The target is a bacterial Spx/MgsR family RNA polymerase-binding regulatory protein.

Target sequence: MIVYYEYPSCSTCKKATKFLTDNGIEVKTINIKDNPPSKEELRQFIEKSGMPIKKFFNTSGQLYRDQKVKEQLETADFETALDILATSGMMMKRPILVTESNVINGFKAEQWEKELL

Starting minibinder sequence: GIRIYRISREEFERMVEEVREENEEDDDIEDIIEEVYEMKRQSGGSESVIITLDSEEDENKYNLISYYMDGFGERLN

This is the structural model for those sequences.
Amino acid sequence: MIVYYEYPSCSTCKKATKFLTDNGIEVKTINIKDNPPSKEELRQFIEKSGMPIKKFFNTSGQLYRDQKVKEQLETADFETALDILATSGMMMKRPILVTESNVINGFKAEQWEKELL
Amino acid sequence: GIRIYRISREEFERMVEEVREENEEDDDIEDIIEEVYEMKRQSGGSESVIITLDSEEDENKYNLISYYMDGFGERLN
Repeated sequence: MIVYYEYPSCSTCKKATKFLTDNGIEVKTINIKDNPPSKEELRQFIEKSGMPIKKFFNTSGQLYRDQKVKEQLETADFETALDILATSGMMMKRPILVTESNVINGFKAEQWEKELL
Repeated sequence: GIRIYRISREEFERMVEEVREENEEDDDIEDIIEEVYEMKRQSGGSESVIITLDSEEDENKYNLISYYMDGFGERLN
């Protein structure tokens, strides 16, 4: 089962949703604000993705800017960064796609084609 | 909400450069810039670029680009 975390007021998510629909890919859709992944789920997603934790932050988001997260991450260890990331679904880069074998985030059509098709 | 701005083509280029320089660690910044350039292209052949931002379409782009447009452009609404 493929799990798809998204946010309605996100143009990248709208593009990703269209990709999934156009290609007939069935997913469990979760609103990342309402039902964000837990801290332990985030840990597993990061490990499964092979990406650094910084790639999971919604760096264009108002919460990220208002809380000066960029500055905090300059000296944060992984557990501190994970705590910051887990405070709100609005801190998390979206969409997040969780497949049996991988976790990817953001939407690039070529990347999603390789992963899903 | 909706915010509508006007910016000269010259100031548009300066704004984009500042956005890029100040947000270079943001993986999404080039995608946002590309979307803003699409608005420039759709403004036609006038000396001015019209930028329309809709928080229901993209909350991140709305907040980020409004911040810069307040400094470089003129709000029309």

Nothing here was measured in a lab: the structures and the effects of all mutations are computed predictions.

## Round 1: D28A and E59D

Binder D28 forms a salt bridge with target K93, while E59 hydrogen bonds to target Y7 and, backbone to backbone, to S9. What D28A with E59D does to predicted binding, relative to the starting design, is reduce it sharply. The model cannot place the variant with confidence. Alanine removes a charge and aspartate shortens a reach, so either could be responsible.

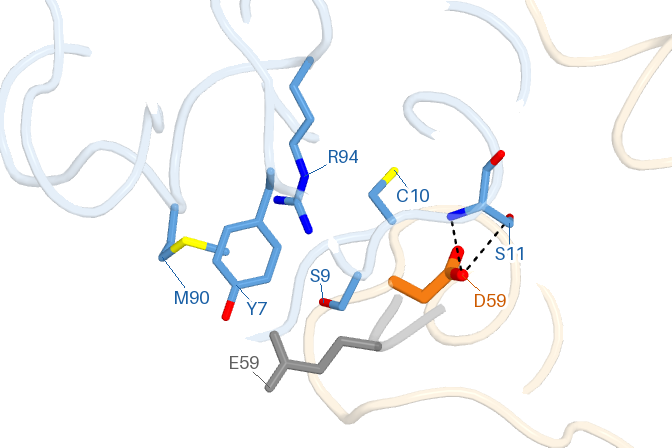
Close-up of E59D near target Y7 and S9, with the old side chain gray, the new one orange and target residues blue. Here and below, any dashes link polar atoms that lie close in one sampled model; the text goes by what most predictions agree on, which may be fewer bonds.

## Round 2: N60D

Binder N60 hydrogen bonds to target N58 and rests against S60. From what the model says, N60D likely enhances binding, and it becomes the best design so far. The aspartate keeps both contacts, packs on target G61 and adds a salt bridge with R94. It is nearly the same shape as asparagine, so it probably supplies a useful charge without disturbing the fit.

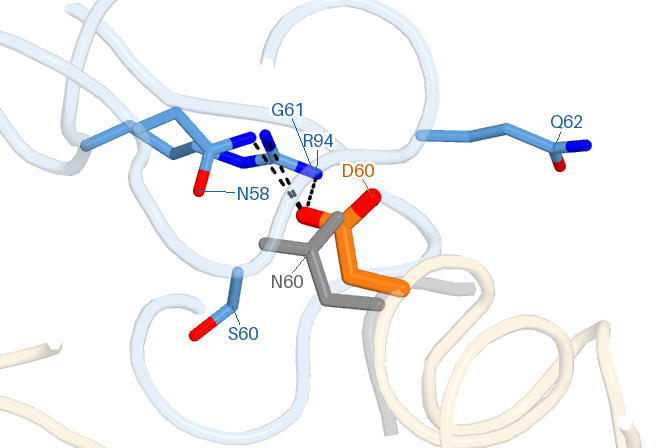
Close-up of N60D with target N58, S60, G61 and R94.

## Round 3: E25R, E57D, E59K and N63K

Binder E25 lies against target K70, E57 holds S11 and K14, E59 holds Y7 and S9, and N63 hydrogen bonds to Q62. Here's my read on the prediction for these four mutations: probably a large loss in affinity. No reliable pose emerges. Three of them introduce positive charge, which plausibly suits this lysine-rich surface poorly.

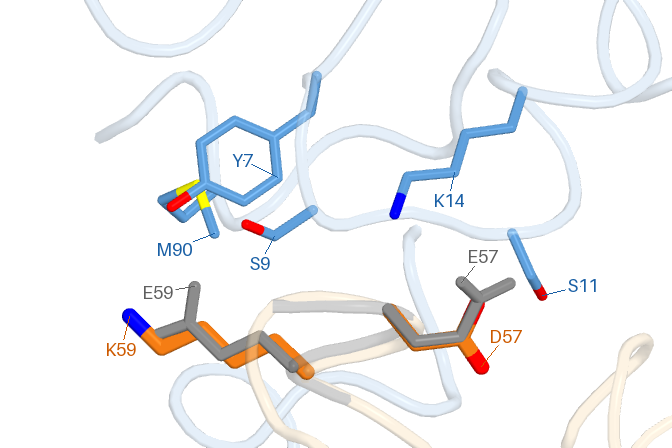
Close-up of E57D and E59K, laid onto the earlier design's pose, near target Y7, S9, S11 and K14.

## Round 4: D28S, E56L, E57I and E59K

Binder D28 now only grazes target S60 and K93. E56 and E57 make backbone hydrogen bonds to target K14, with E57 also forming a salt bridge there, and E59 sits against Y7. The modelled effect of these mutations is to weaken binding greatly, leaving the pose uncertain. Backbone bonds can in principle survive a substitution, but losing four acids and adding a lysine likely undermines the attraction to the target.

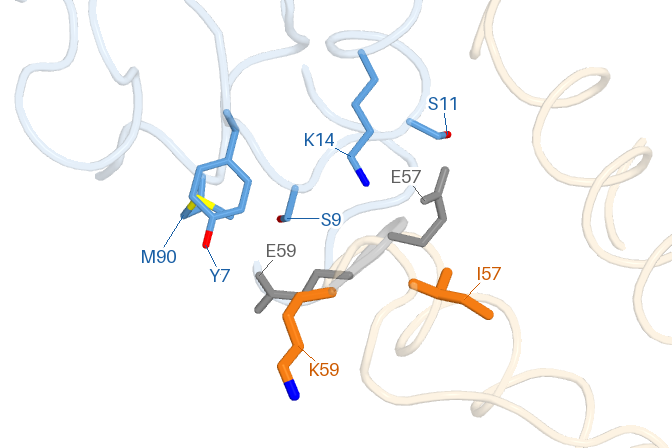
Close-up of E57I and E59K near target Y7, S9, S11 and K14.

## Round 5: E25D, D26N, E56D and N63Y

Binder E25 touches target K70, D26 hydrogen bonds to T59 and S60, E56 bonds to K14, and N63 to Q62. According to the model, this set likely diminishes binding severely. Without a trustworthy pose, the cause stays open. Three changes look conservative, but even these alter reach or charge, and the tyrosine adds considerable bulk.

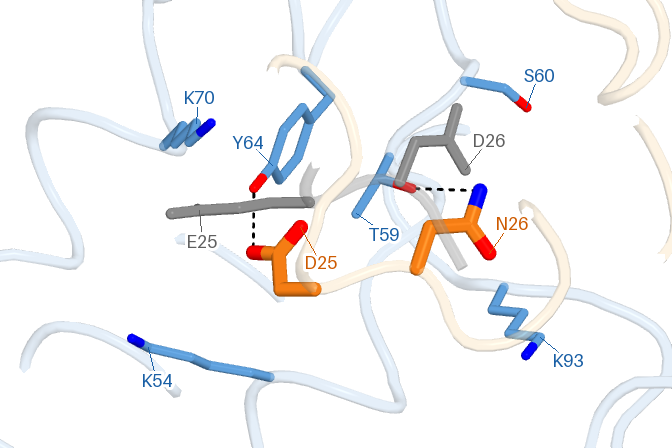
Close-up of E25D and D26N near target T59, S60 and K70.

## Round 6: E56T and D60T

Binder E56 makes a backbone hydrogen bond to target K14, and D60 engages N58, S60, G61 and R94. My read on the prediction for E56T with D60T: probably a steep drop in affinity. The model finds no convincing placement. Threonine cannot form the salt bridge with R94, but the asparagine tolerated earlier could not either, so its branched shape or the change at 56 may also matter.

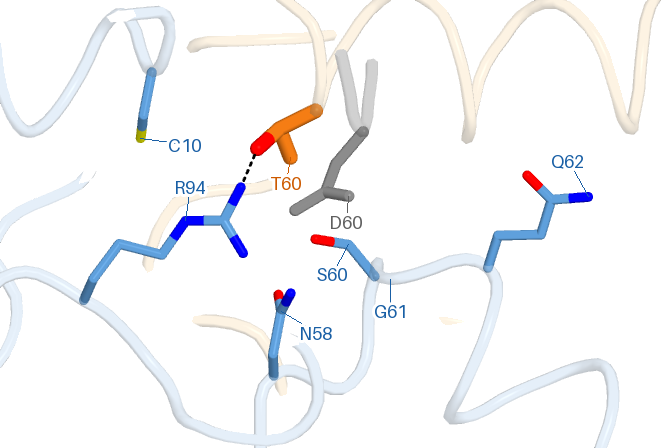
Close-up of D60T near target N58, S60, G61 and R94.

## Round 7: D27Y, E56R, E57D and N63Q

Binder D27 pairs with target K55, E56 and E57 hold K14, and N63 contacts Q62. What this variant does to computed binding is reduce it drastically, and its position on the target is unresolved. Removing the partner of K55 and placing an arginine near K14 are both plausible causes, though neither is tested alone.

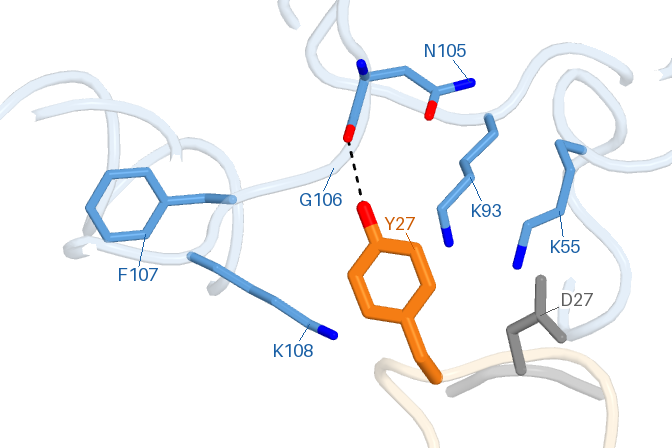
Close-up of D27Y near target K55, K93 and K108.

## Round 8: D28Q, E59F, D60Q and N63Q

Binder D28 brushes target S60 and K93, E59 bonds to Y7, D60 pairs with R94, and N63 bonds to Q62. The model suggests that these mutations greatly diminish binding, and it settles on no clear pose. Phenylalanine cannot reproduce the side-chain hydrogen bond to Y7, and glutamine offers R94 no charge. The combined loss of three acids is a likely burden.

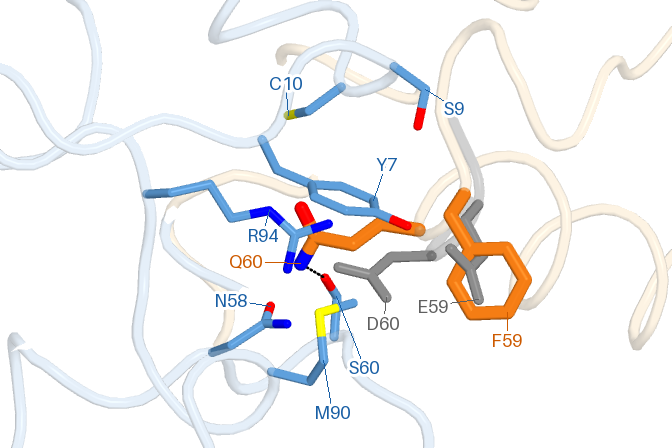
Close-up of D60Q and E59F near target Y7, S9, N58 and R94.

## Round 9: E57V and D58N

Both binder residues grip target S11: E57 through its backbone, and D58 through packing and hydrogen bonds. E57 also pairs with target K14. Here's how I read the prediction: probably much lower affinity, with no dependable pose. S11 lies at the start of a helix, where exposed backbone NH groups often welcome a carboxylate. Neutralizing D58 may weaken that arrangement just as valine removes the bridge to K14.

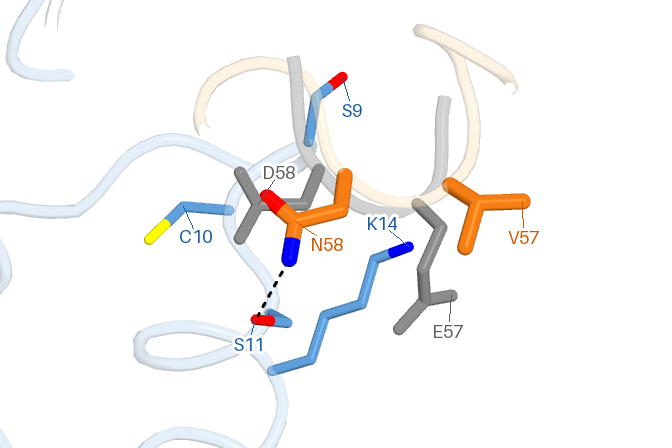
Close-up of D58N and E57V near target S11 and K14.

## Round 10: E25D, I32V, K61Y and L64M

Binder E25 packs on target K70, I32 grazes S60, K61 has no steady partner, and L64 packs on R65. The predicted effect of these mutations, relative to the best design so far, is to improve binding, and all four are carried forward.

D25 adds a salt bridge with target K70. Y61 and M64 both pack on target S60, while D26 stops doing so and V32 still only skims it. Better packing and one fewer positive charge may both help, but the credit cannot be divided. E25D also appeared in round 5, a reminder that a poor combination can contain a tolerable mutation.

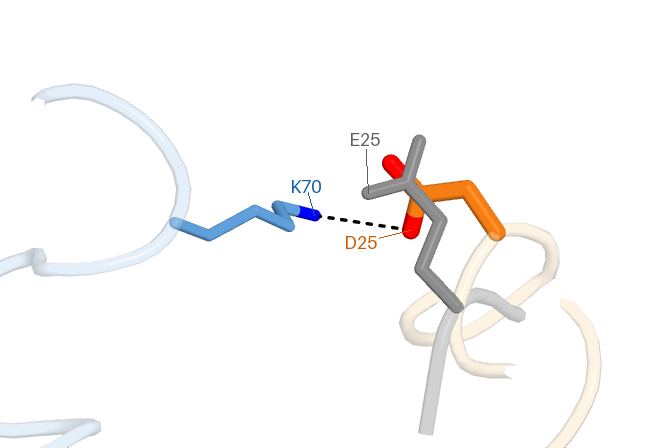
Close-up of E25D with target K70.

## Round 11: E18Y and N63G

Binder E18 has no steady target contact, and N63 packs on target Q62. From what the model says, E18Y with N63G likely enhances binding by a large margin, making this the best design so far.

Both new residues barely reach target R65, so their own contacts explain little. Elsewhere, binder E21 gains a backbone hydrogen bond to target K70, E22 a salt bridge with K70, and N23 a hydrogen bond to T59. D26 lets go of target T59, and M64 of R65. The binder seems to settle differently, engaging its first helix, perhaps because glycine frees some room.

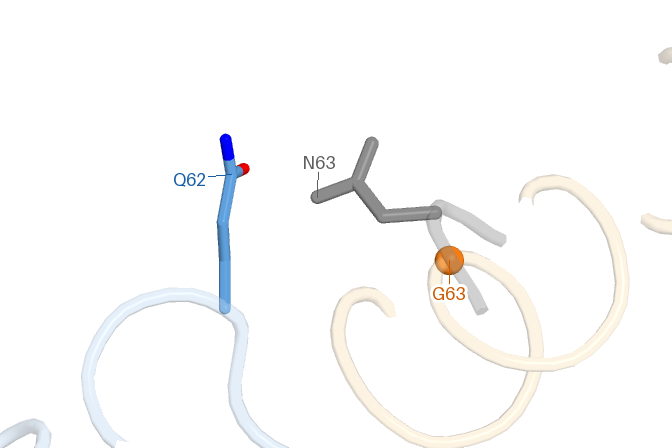
Close-up of N63G with target Q62.

## Round 12: E21S, D25E, E57M and Y67F

Binder E21 bonds to target K70, D25 now packs on K54, E57 holds S11 and K14, and Y67 packs on R65. My read on the modelled variant: probably a major loss in affinity. S21, M57 and F67 have no steady contacts, and E25 only brushes target K54 and K55. Binder E22 and N23 also release target K70 and T59, although D26 regains T59. Loosening two separate parts of the interface at once probably accounts for the decline.

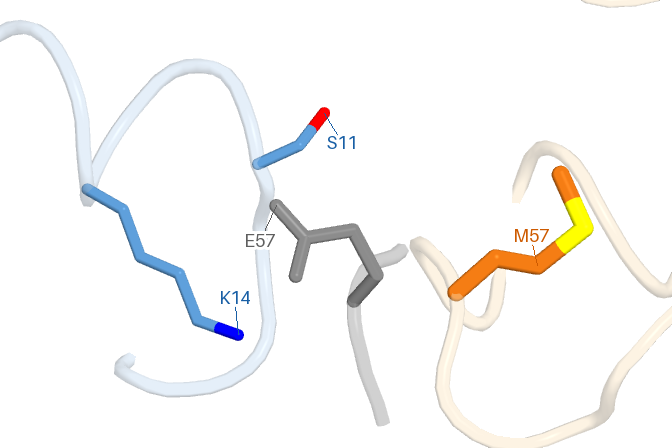
Close-up of E57M with target S11 and K14.

## Round 13: Y67F

Binder Y67 packs on target R65. What Y67F alone does to predicted binding is essentially nothing, so the tyrosine stays. Phenylalanine packs on R65 too, suggesting that the ring makes the contact and the hydroxyl is dispensable. This also makes Y67F an unlikely sole cause of the loss in round 12.

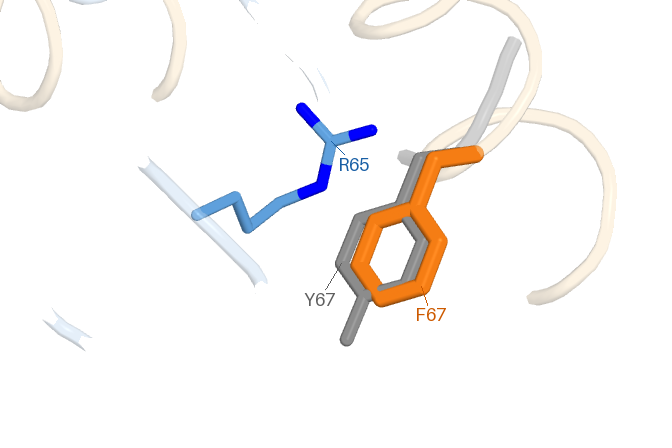
Close-up of Y67F with target R65.

## Round 14: M64A

Binder M64 packs on target S60. The model indicates that M64A likely diminishes binding substantially. Alanine loses that packing and only grazes target R65. New contacts appear, from binder N23 to target S60, D58 to R94 and D60 to the Q62 backbone, but E56 and E57 lose their hold on target K14 and S11. Since this is a single mutation, the methionine's bulk probably helps seat the binder so that the loop can reach its partners.

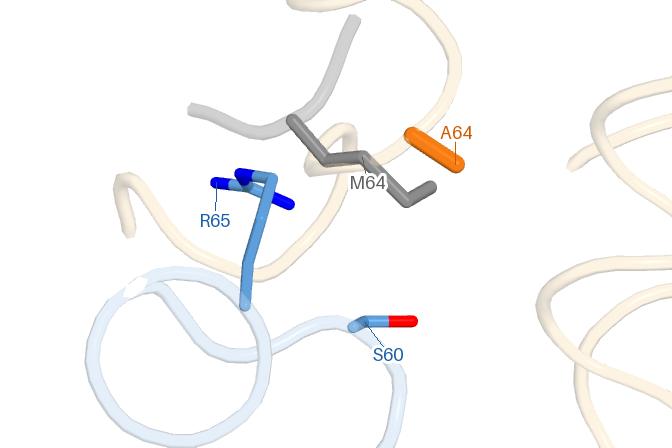
Close-up of M64A with target S60 and R65.

## Round 15: E22Q and Y61F

Binder E22 forms a salt bridge with target K70, while Y61 packs on S60 and hydrogen bonds to K93. Here's my read on the prediction for E22Q with Y61F: probably a loss in affinity. Q22 only brushes target T59 and K70, and F61 scarcely meets S60, though D26 gains packing on K93. Each mutation preserves shape while removing a charge or hydroxyl that had a partner, so either could contribute.

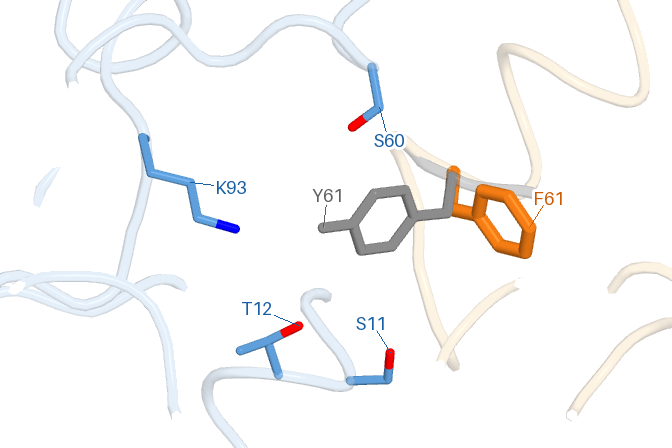
Close-up of Y61F near target S60 and K93.

## Round 16: N23Y and D31L

Binder N23 hydrogen bonds to target T59 and the S60 backbone, and D31 pairs with K108. The computed effect of N23Y with D31L is to reduce binding heavily, with no credible pose. Tyrosine may be too large for the asparagine's niche, and leucine offers a lysine no counter-charge.

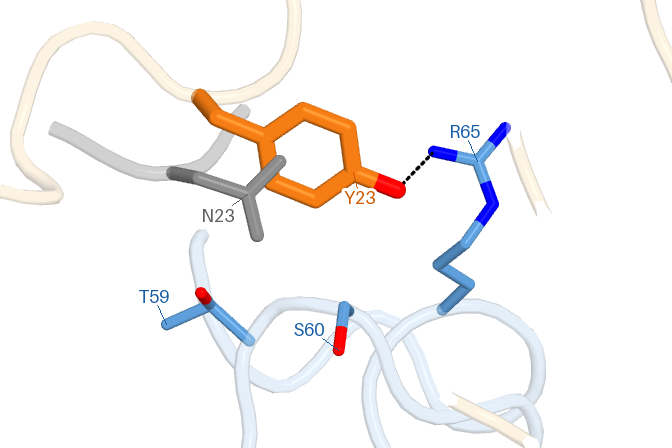
Close-up of N23Y near target T59 and S60.

## Round 17: D28L and E56R

Binder D28 now bridges to target K93, packs on G106 and hydrogen bonds to the F107 backbone. E56 keeps its backbone bond to target K14. Going by the model, D28L with E56R likely weakens binding greatly, and the placement is again uncertain. Leucine can make neither of the aspartate's polar contacts, and arginine may be repelled by K14.

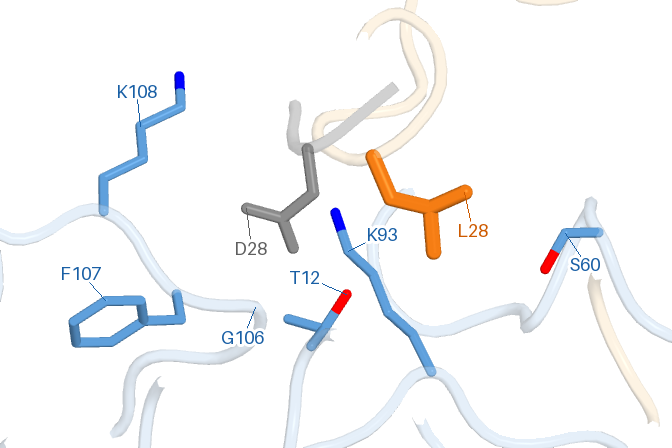
Close-up of D28L near target K93, G106 and F107.

## Round 18: E22D and N23H

Binder E22 pairs with target K70, and N23 bonds to T59 and the S60 backbone. My read on this prediction: probably a large fall in affinity. D22 keeps the salt bridge and H23 keeps its contacts with target T59, but the bond to S60 disappears, as does E21's backbone bond to K70. These modest changes explain the size of the drop only partly, though they suggest that exact geometry matters here.

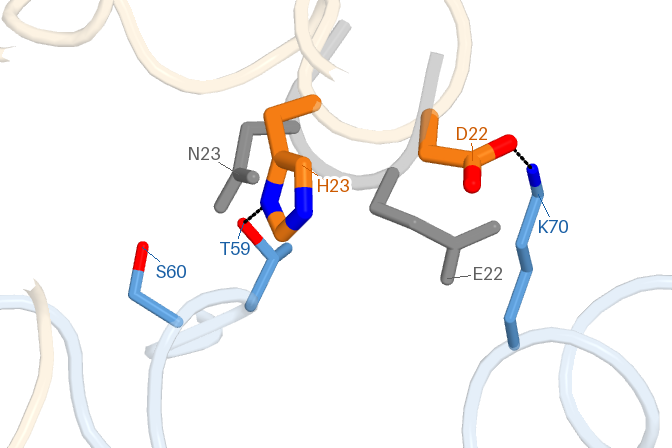
Close-up of N23H and E22D with target T59, S60 and K70.

## Round 19: D31N and E57D

Binder D31 pairs with target K108, while E57 pairs with K14 and bonds backbone to backbone with S11. What D31N with E57D does to predicted binding is reduce it markedly. N31 has no steady contact, and D57 merely skims target S11. Binder D27 also loses its backbone bond to target K108, and Y61 its bond to K93. The likely lesson is that a salt bridge needs both charge and reach: N31 lacks the first and D57 apparently the second.

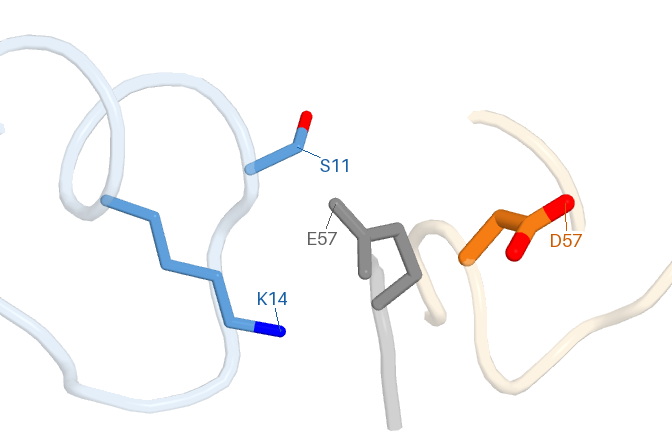
Close-up of E57D with target S11 and K14.

## The best design and what the target wants

The best design overall comes from round 11 and carries E18Y, E25D, I32V, N60D, K61Y, N63G and L64M. It is predicted to bind far better than the starting design, with a confidently modelled interface.

Final sequence: GIRIYRISREEFERMVEYVREENEDDDDIEDVIEEVYEMKRQSGGSESVIITLDSEEDEDYYGMISYYMDGFGERLN

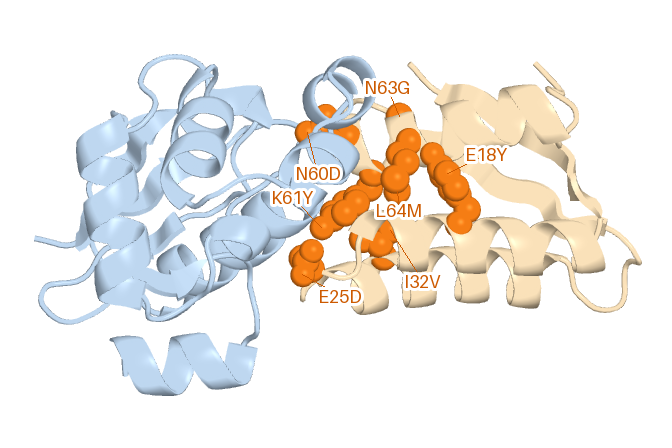
The whole final complex, with the target pale blue, the binder pale orange and side chains that differ from the start as orange spheres.

The predictions favor an acidic binder whose carboxylates meet the target's basic residues: E22 with K70, D26 and D28 with K93, D27 with K55, D31 with K108, E35 with K15, E57 with K14, and D60 with R94. The last pairing has the cleanest support, since N60D was tested alone. They also favor keeping binder E56, E57, D58 and E59, whose backbones and side chains grip target Y7, S9, S11 and K14.

Around target T59 and S60, the preferred binder residues are a compact, hydrogen-bonding asparagine at 23, a tyrosine at 61 whose hydroxyl reaches K93, and a bulky side chain such as methionine at 64. Either tyrosine or phenylalanine serves at 67 against target R65. Y18 and G63 are favored as a pair, probably for indirect reasons.

The predictions argue against adding positive charge at the interface, replacing paired acids with neutral or hydrophobic residues, shortening E57 or E59, enlarging N23, and trimming M64 to alanine. Of these warnings, only the last rests on a single mutation, and the others are inferred from combinations.